User: The target is DELTA-actitoxin-Afr1a, a sea anemone pore-forming toxin: SADVAGAVIDGAGLGFDVLKTVLEALGNVKRKIAVGIDNESGKTWTAMNTYFRSGTSDIVLPHKVAHGKALLYNGQKNRGPVATGVVGVIAYSMSDGNTLAVLFSVPYDYNWYSNWWNVRVYKGQKRADQRMYEELYYHRSPFRGDNGWHSRGLGYGLKSRGFMNSSGHAILEIHVTKA

The starting design is a 73-residue minibinder: NRQAVRNEAARLLEEYKDPATREQARAEFRALVDKYIGGSSAGFDYYLNQLANGDLPPHEQQAFLDKIEAKAQ

The two are predicted to dock like this:
């Protein structure tokens, strides 16, 4: 199978080299991100949406992600003269009725801002929107994209472990597992 | 030392909030940013206001101060 954005791959295959390939396919833009999310939750995930505060993606989220599989996704800055980042929230409905939400934040101006990411589970069905972005960025303790691995419990029998670098050519790799 | 520079940056952000000290704090903060981060950028006043006035979350302010501290070696 092809390791491209929009694909679903075996979760054991998710890693830095796959995500670097996804990232390089976007070409030479100043702000871009490759996102990989490994579903080891025991639940089936169904795409809801991506909310972009800044930036865009030319693809849609993989529709279904079974346990044992990983989704590959991407985003990049808006085209045009205005300097922008790639910032947003991915939302997946889980088979237990709850929502997995993933924040990615790759700002344009690194003089003032840093990379951030977050993973949280919301009770019930909640589409990604501006309010969810604000909660994840301001109020729910995002991790800094600091070239390191970070972990947290998600509730609902789940935990996460993830990595984000500090570059404008960003890689966000997340593994959601049973607690 | 690096901690002193970090502490100075944090102090200036607080002094910027007070109209009585704002203009001096702005001038000193600009000099500090020029020295340690480099290159004044368009929108300096916009970003200073975002950083000082709490429109950005505390962890973003903390990350900025970490950046200043790291550059002050």
């Amino acid at each position: 199978s092809a390791d491209v954005a929009g694909a679903v791959i075996d979760g054991a295959g998710l890693g830095f080299d796959v995500l670097k390939t996804v990232l390089e396919a976007l070409g030479n833009v100043k702000r871009k991100i490759a996102v990989g999310i490994d579903n080891e939750s025991g639940k089936t995930w169904t795409a809801m949406n991506t909310y972009f505060r800044s930036g865009t993606s030319d693809i849609v989220l993989p529709h279904k992600v079974a346990h044992g599989k990983a989704l590959l996704y991407n985003g990049q800055k808006n085209r045009g003269p205005v300097a922008t980042g790639v910032v947003g929230v991915i939302a997946y409905s889980m088979s237990d009725g709850n929502t997995l939400a993933v924040l990615f934040s790759v700002p344009y101006d690194y003089n003032w801002y840093s990379n951030w990411w977050n993973v949280r589970v919301y009770k019930g069905q909640k589409r990604a929107d501006q309010r969810m972005y604000e909660e994840l960025y301001y109020h729910r303790s995002p991790f800094r994209g600091d070239n390191g691995w970070h972990s947290r419990g998600l509730g609902y029998g789940l935990k996460s472990r993830g990595f984000m670098n500090s570059s404008g050519h960003a890689i966000l790799e997340i593994h959601v597992t049973k607690a | 030392n690096r901690q002193a520079v970090r502490n100075e940056a944090a102090r200036l952000l607080e002094e910027y909030k007070d109209p009585a000290t704002r203009e001096q704090a702005r001038a000193e903060f600009r000099a500090l940013v020029d020295k340690y981060i480099g290159g004044s950028s368009a929108g300096f006043d916009y970003y200073l206001n975002q950083l000082a006035n709490g429109d950005l979350p505390p962890h973003e302010q903390q990350a900025f101060l970490d950046k200043i501290e790291a550059k002050a070696q």

How does it sit?

Advisor: Every structure and binding effect here is a prediction, with no binder made or tested. Binder helices 2, 3 and 4 gather around a target loop bearing W112 and Y113. Helix 4 and the loop before it also reach the target's W116, Y137, Y138, P142 and R144. Each step is compared with the reference, the best design so far.

User: Binder A63, in helix 4, rests against target W116. What does A63→V do?

Advisor: It is predicted to weaken binding greatly. No reliable pose emerges, so crowding by the branched side chain is only a guess.

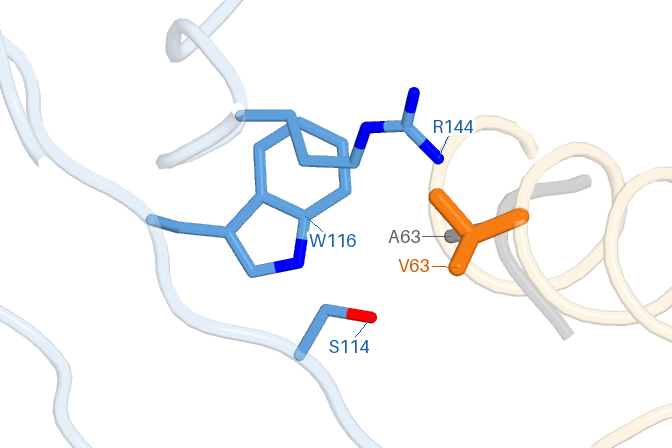
A63→V near target S114, W116 and R144, with the old side chain gray, the new one orange and target residues blue. Each close-up shows one of several predicted models, with close polar atoms joined by dashes; only those that persist from model to model count as bonds in the text.

User: Binder loop residue D55 hydrogen-bonds through its backbone to target Y138. What about D55→K?

Advisor: This comes out far ahead in the prediction and becomes the reference. The backbone bond persists, while binder L51 leaves target W112. Contacts don't explain the gain; reversing the charge may help.

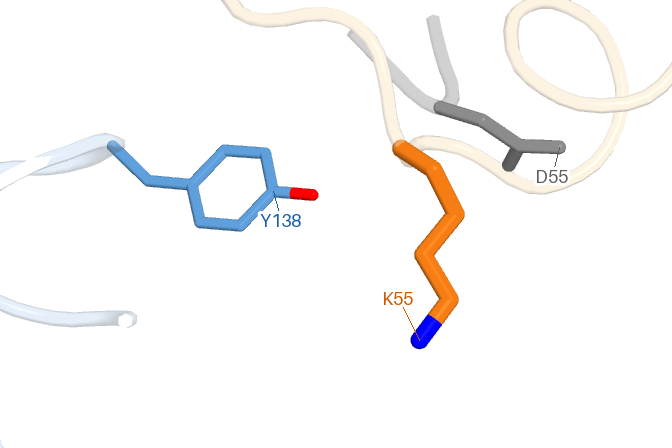
D55→K beside target Y138.

User: Next is F44→T/K55→V. Binder F44, in helix 3, lies against target W112, and K55 has that backbone bond.

Advisor: The pair is predicted to weaken binding. Both contacts survive, but binder Y47 loses target Y113. Threonine probably covers tryptophan less well, though this step cannot separate the mutations.

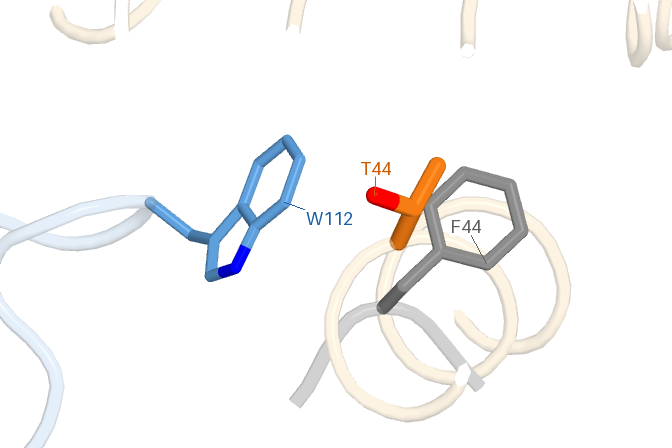
F44→T beside target W112.

User: Binder H59, in helix 4, contacts target W116, Y138 and P142 and hydrogen-bonds to Y137's backbone. How does H59→F fare?

Advisor: It falls far behind in the prediction. Phenylalanine meets W116, Y137 and P142 but cannot hydrogen-bond, suggesting that histidine's polar ring matters.

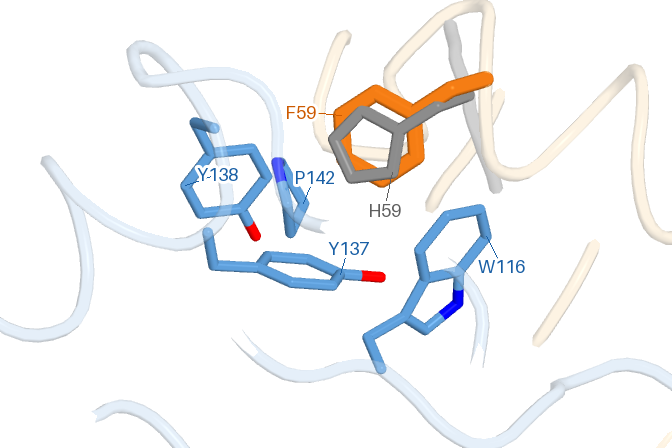
H59→F among target W116, Y137, Y138 and P142.

User: And A52→K? This helix 3 alanine has no steady target contact.

Advisor: The mutation is predicted to strengthen binding and joins the reference. Lysine makes no lasting contact either, so the interface offers no explanation.

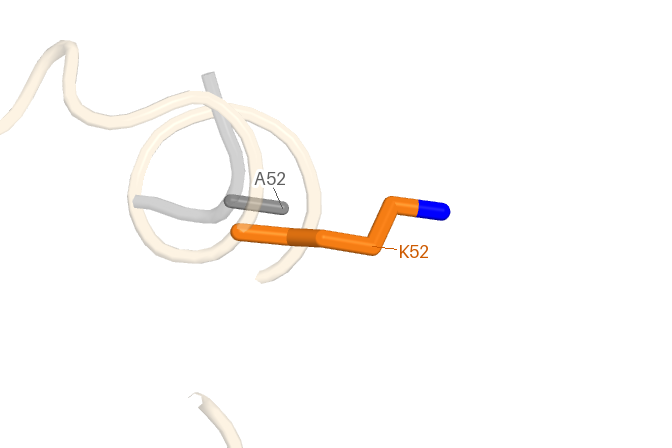
A52→K, with no target residue close enough to draw.

User: Binder Q50, in helix 3, just grazes target Y113. What happens with Q50→D?

Advisor: Aspartate comes out ahead in the prediction and is carried forward. It hydrogen-bonds to Y113, plausibly because its carboxylate is a good acceptor for the tyrosine hydroxyl.

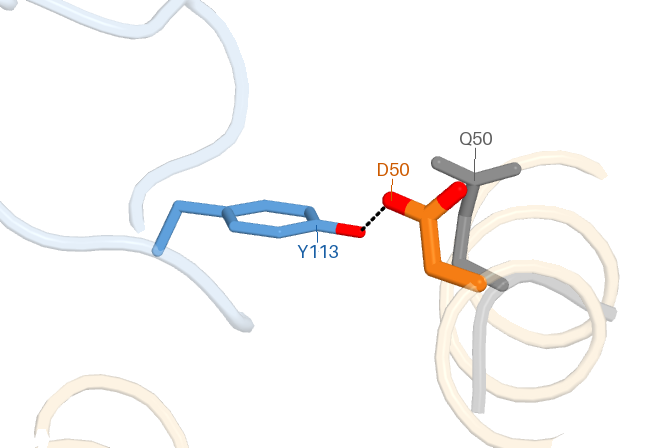
Q50→D beside target Y113.

User: Consider G43→W/E60→V. Binder G43, in helix 3, skims target D109 and W112. E60, in helix 4, contacts Y113 and W116 and hydrogen-bonds to W116, Y137 and S114's backbone.

Advisor: Together they are predicted to weaken binding sharply. W43 spreads over target Y108, D109, W112 and Y113. V60 touches W116 and Y137 without hydrogen bonds, and binder L56 and K67 lose contacts with Y113. Lost bonds or added bulk could be responsible.

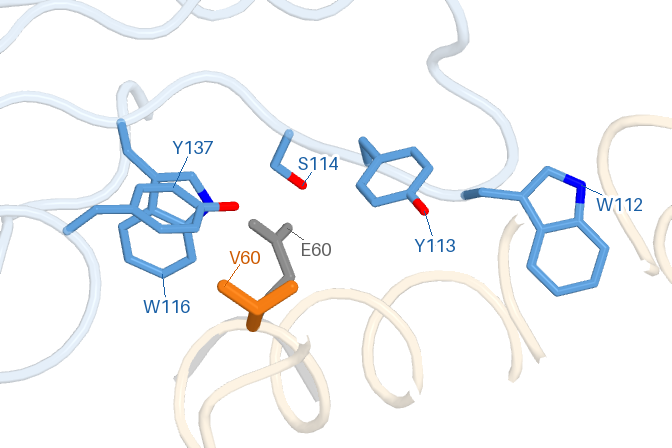
E60→V amid target W112, Y113, S114, W116 and Y137.

User: What about G39→A/Y47→F? Binder loop residue G39 brushes target N111, and Y47, in helix 3, lies against W112 and Y113.

Advisor: The prediction puts this pair ahead, and both enter the reference. A39 nestles against N111 and W112, F47 keeps both aromatic partners, and binder K67 now leans on them too. Snugger nonpolar packing may explain it, but neither mutation can be credited alone.

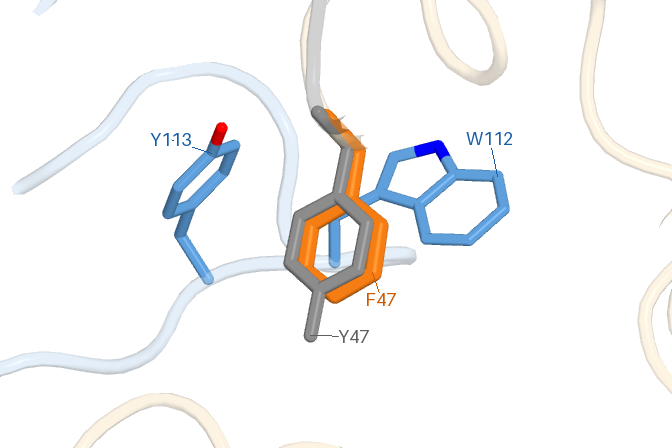
Y47→F beside target W112 and Y113.

User: Binder E60 still hydrogen-bonds to target S114, W116 and Y137. What does E60→Q do?

Advisor: It is predicted to weaken binding substantially. Glutamine still touches W116 and Y137, but hydrogen-bonds only to Y137. The site seems to need a carboxylate, which accepts bonds through both oxygens.

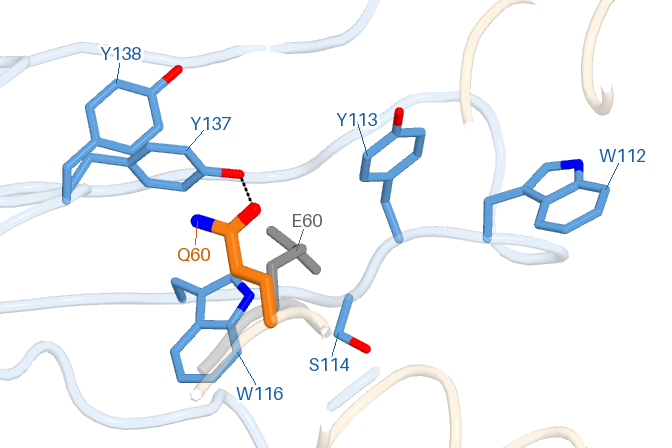
E60→Q amid target W112, Y113, S114, W116, Y137 and Y138.

User: And F44→D, where the binder's ring meets target W112?

Advisor: That lands far behind in the prediction. Aspartate touches and hydrogen-bonds to W112, and nearby binder backbone gains bonds to target D109 and Y113. However, binder A39, Y46 and K67 lose packing contacts. Polar bonds apparently cannot replace a large nonpolar surface here.

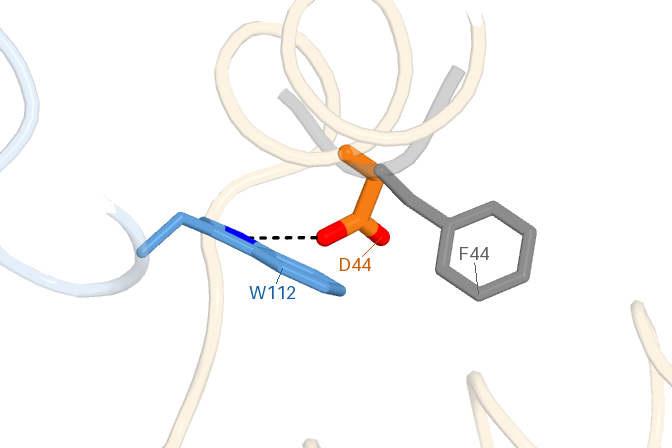
F44→D beside target W112.

User: Binder F47 sits against target W112 and Y113. How does F47→W compare?

Advisor: It comes out behind in the prediction. Tryptophan keeps both partners and hydrogen-bonds to W112's backbone, but binder K67 trades its packing against them for a bond to target S114. The larger ring may disturb the fit.

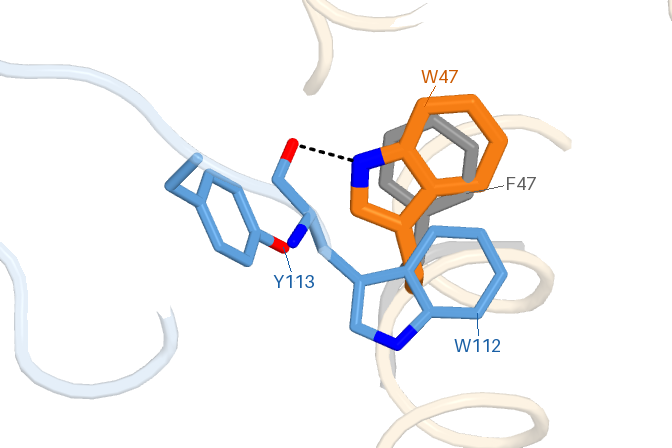
F47→W beside target W112 and Y113.

User: What of K55→R, at the binder's backbone bond to target Y138?

Advisor: Predicted binding is essentially unchanged, so the reference keeps lysine. The bond remains, and either long, positive side chain seems to serve.

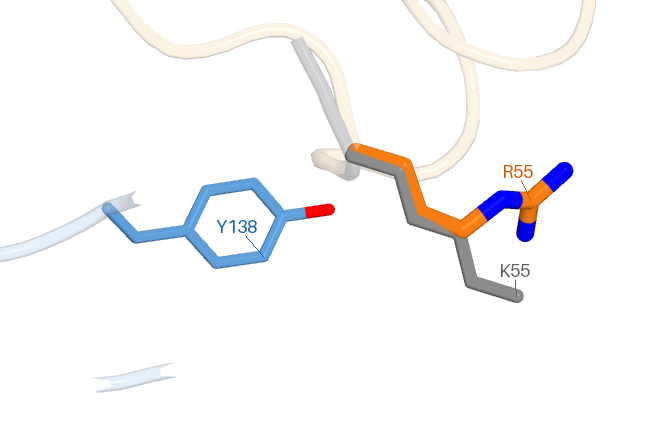
K55→R beside target Y138.

User: Suppose binder F47, against target W112 and Y113, changes by F47→H.

Advisor: Histidine is predicted to weaken binding markedly. It keeps those neighbors and hydrogen-bonds to target D109. Binder L56, E60 and K67 gain contacts, but A39 loses N111 and W112, and Y46 loses Y113. A smaller, polar ring probably suits this aromatic patch poorly.

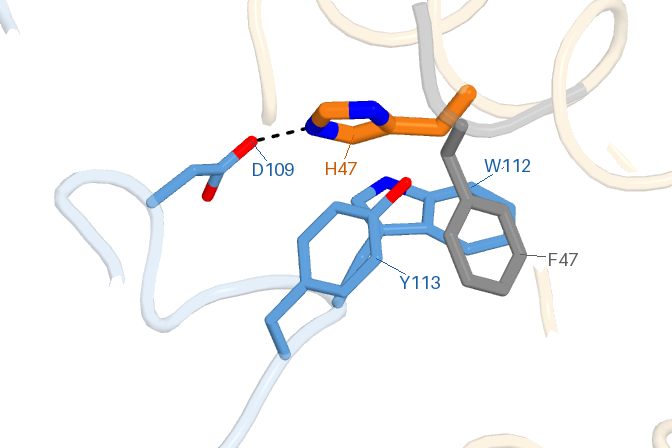
F47→H near target D109, W112 and Y113.

User: Next is V33→I/G43→L. Binder V33, in helix 2, contacts target W112, while G43 only skims D109 and W112.

Advisor: The prediction leaves this pair far behind. I33 keeps W112 and L43 meets D109, but binder F29 and K67 lose packing with W112, and A39 with N111. Extra bulk at either position may pry the surfaces apart.

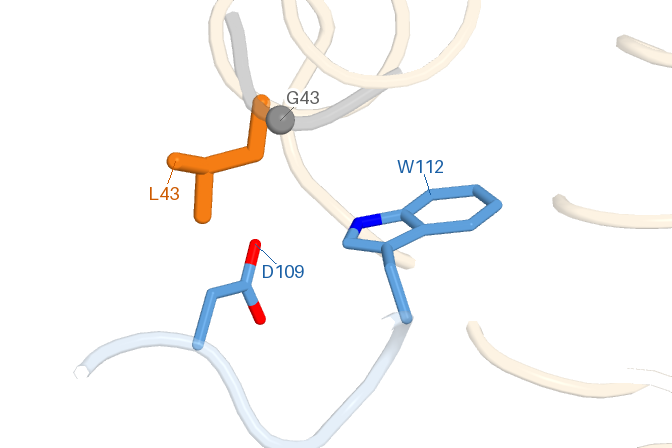
G43→L near target D109 and W112.

User: Binder A63 now touches target W116 and R144. What does A63→I give?

Advisor: It is predicted to weaken binding severely. As with valine, the binder finds no dependable placement, which hints that branched side chains do not fit.

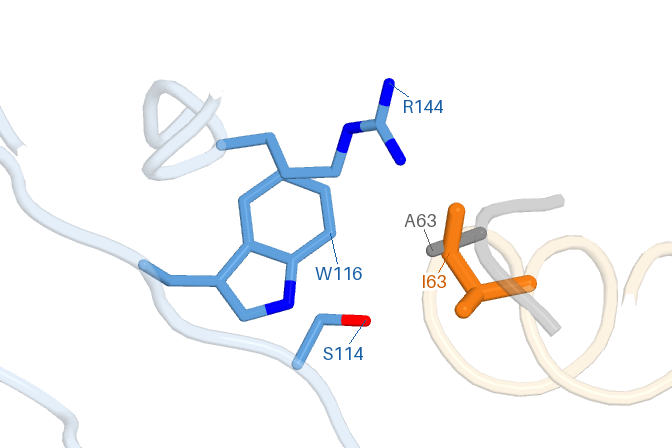
A63→I near target S114, W116 and R144.

User: And K55→P, in the binder loop whose backbone bonds to target Y138?

Advisor: Proline trails in the prediction. The bond disappears, leaving only a glancing contact. Binder I37 gains target W112, but F29, A39 and Y46 lose contacts. Proline's rigid ring may distort the loop, and the positive charge is gone too.

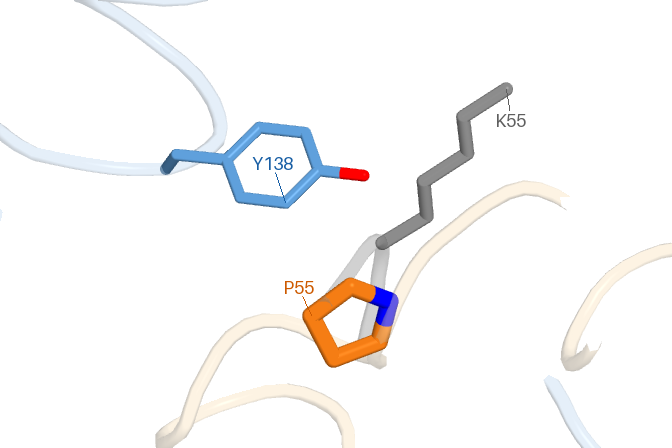
K55→P beside target Y138.

User: What does F44→T do alone, replacing the binder ring against target W112?

Advisor: By itself it is predicted to weaken binding. Threonine still reaches W112, but binder A39 loses target N111 and K67 loses packing with Y113. As with aspartate, a small polar residue seems an inadequate substitute. This could also account for the earlier result with K55→V.

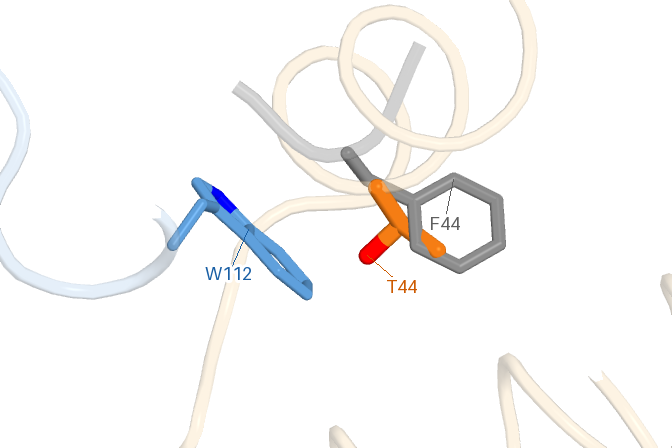
F44→T beside target W112.

User: How about Y46→N/H59→R? Binder Y46, in helix 3, rests on target Y113. H59 contacts W116, Y138 and P142 and bonds to Y137's backbone.

Advisor: They come out far behind in the prediction. N46 hardly reaches Y113, while R59 meets target W116, S141 and P142 without the Y137 bond. Losing that bond echoes H59→F, though either mutation could contribute.

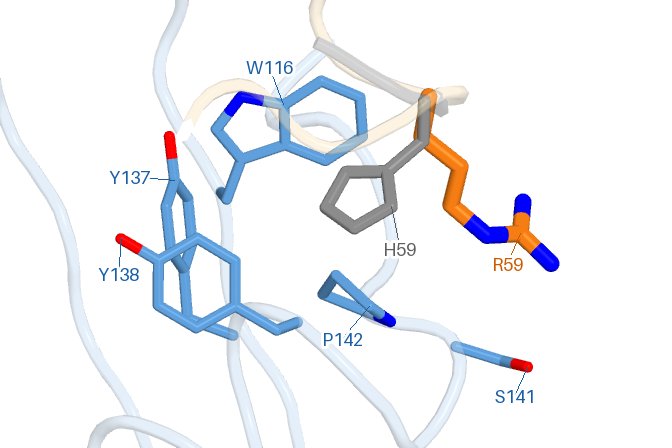
H59→R among target W116, Y137, Y138, S141 and P142.

User: Which design is best overall?

Advisor: The one carrying G39→A/Y47→F/Q50→D/A52→K/D55→K, which comes out far ahead of the start in the prediction, with a confidently modelled interface: NRQAVRNEAARLLEEYKDPATREQARAEFRALVDKYIGASSAGFDYFLNDLKNGKLPPHEQQAFLDKIEAKAQ

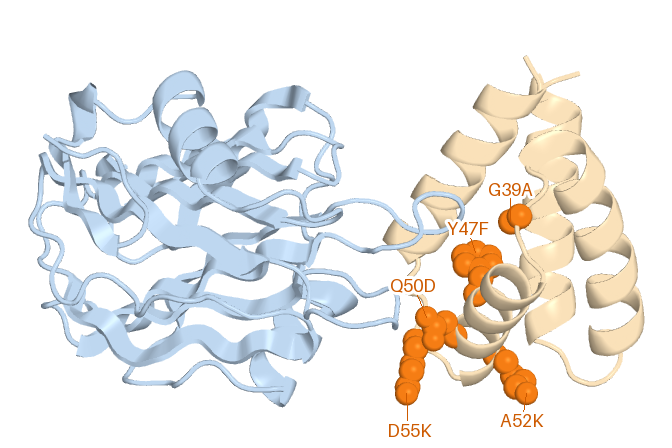
The final complex, with the target pale blue, the binder pale orange and side chains that differ from the start as orange spheres.

User: What does this target want from a binder?

Advisor: The predictions favor a close, largely nonpolar cradle for target W112 and Y113, built from binder F29, V33, A39, F44, Y46, F47, L56, F64 and K67. Phenylalanine does best among the residues tried at 44 and 47, and aspartate at 50 adds a hydrogen bond to Y113.

Around target W116 and Y137, they favor precise polar partners: glutamate at binder position 60 and histidine at 59, with a small alanine at 63. Binder D66 forms a salt bridge with target R144, though it is never varied. Lysine or arginine suits binder position 55, and lysine suits 52, for reasons the contacts do not reveal.

The predictions disfavor branching at 63, small polar residues at 44, tryptophan or histidine at 47, proline at 55 and losing the hydrogen bonds at 59 or 60. Bulk at 43 is also suspect, although it appears only in paired mutations.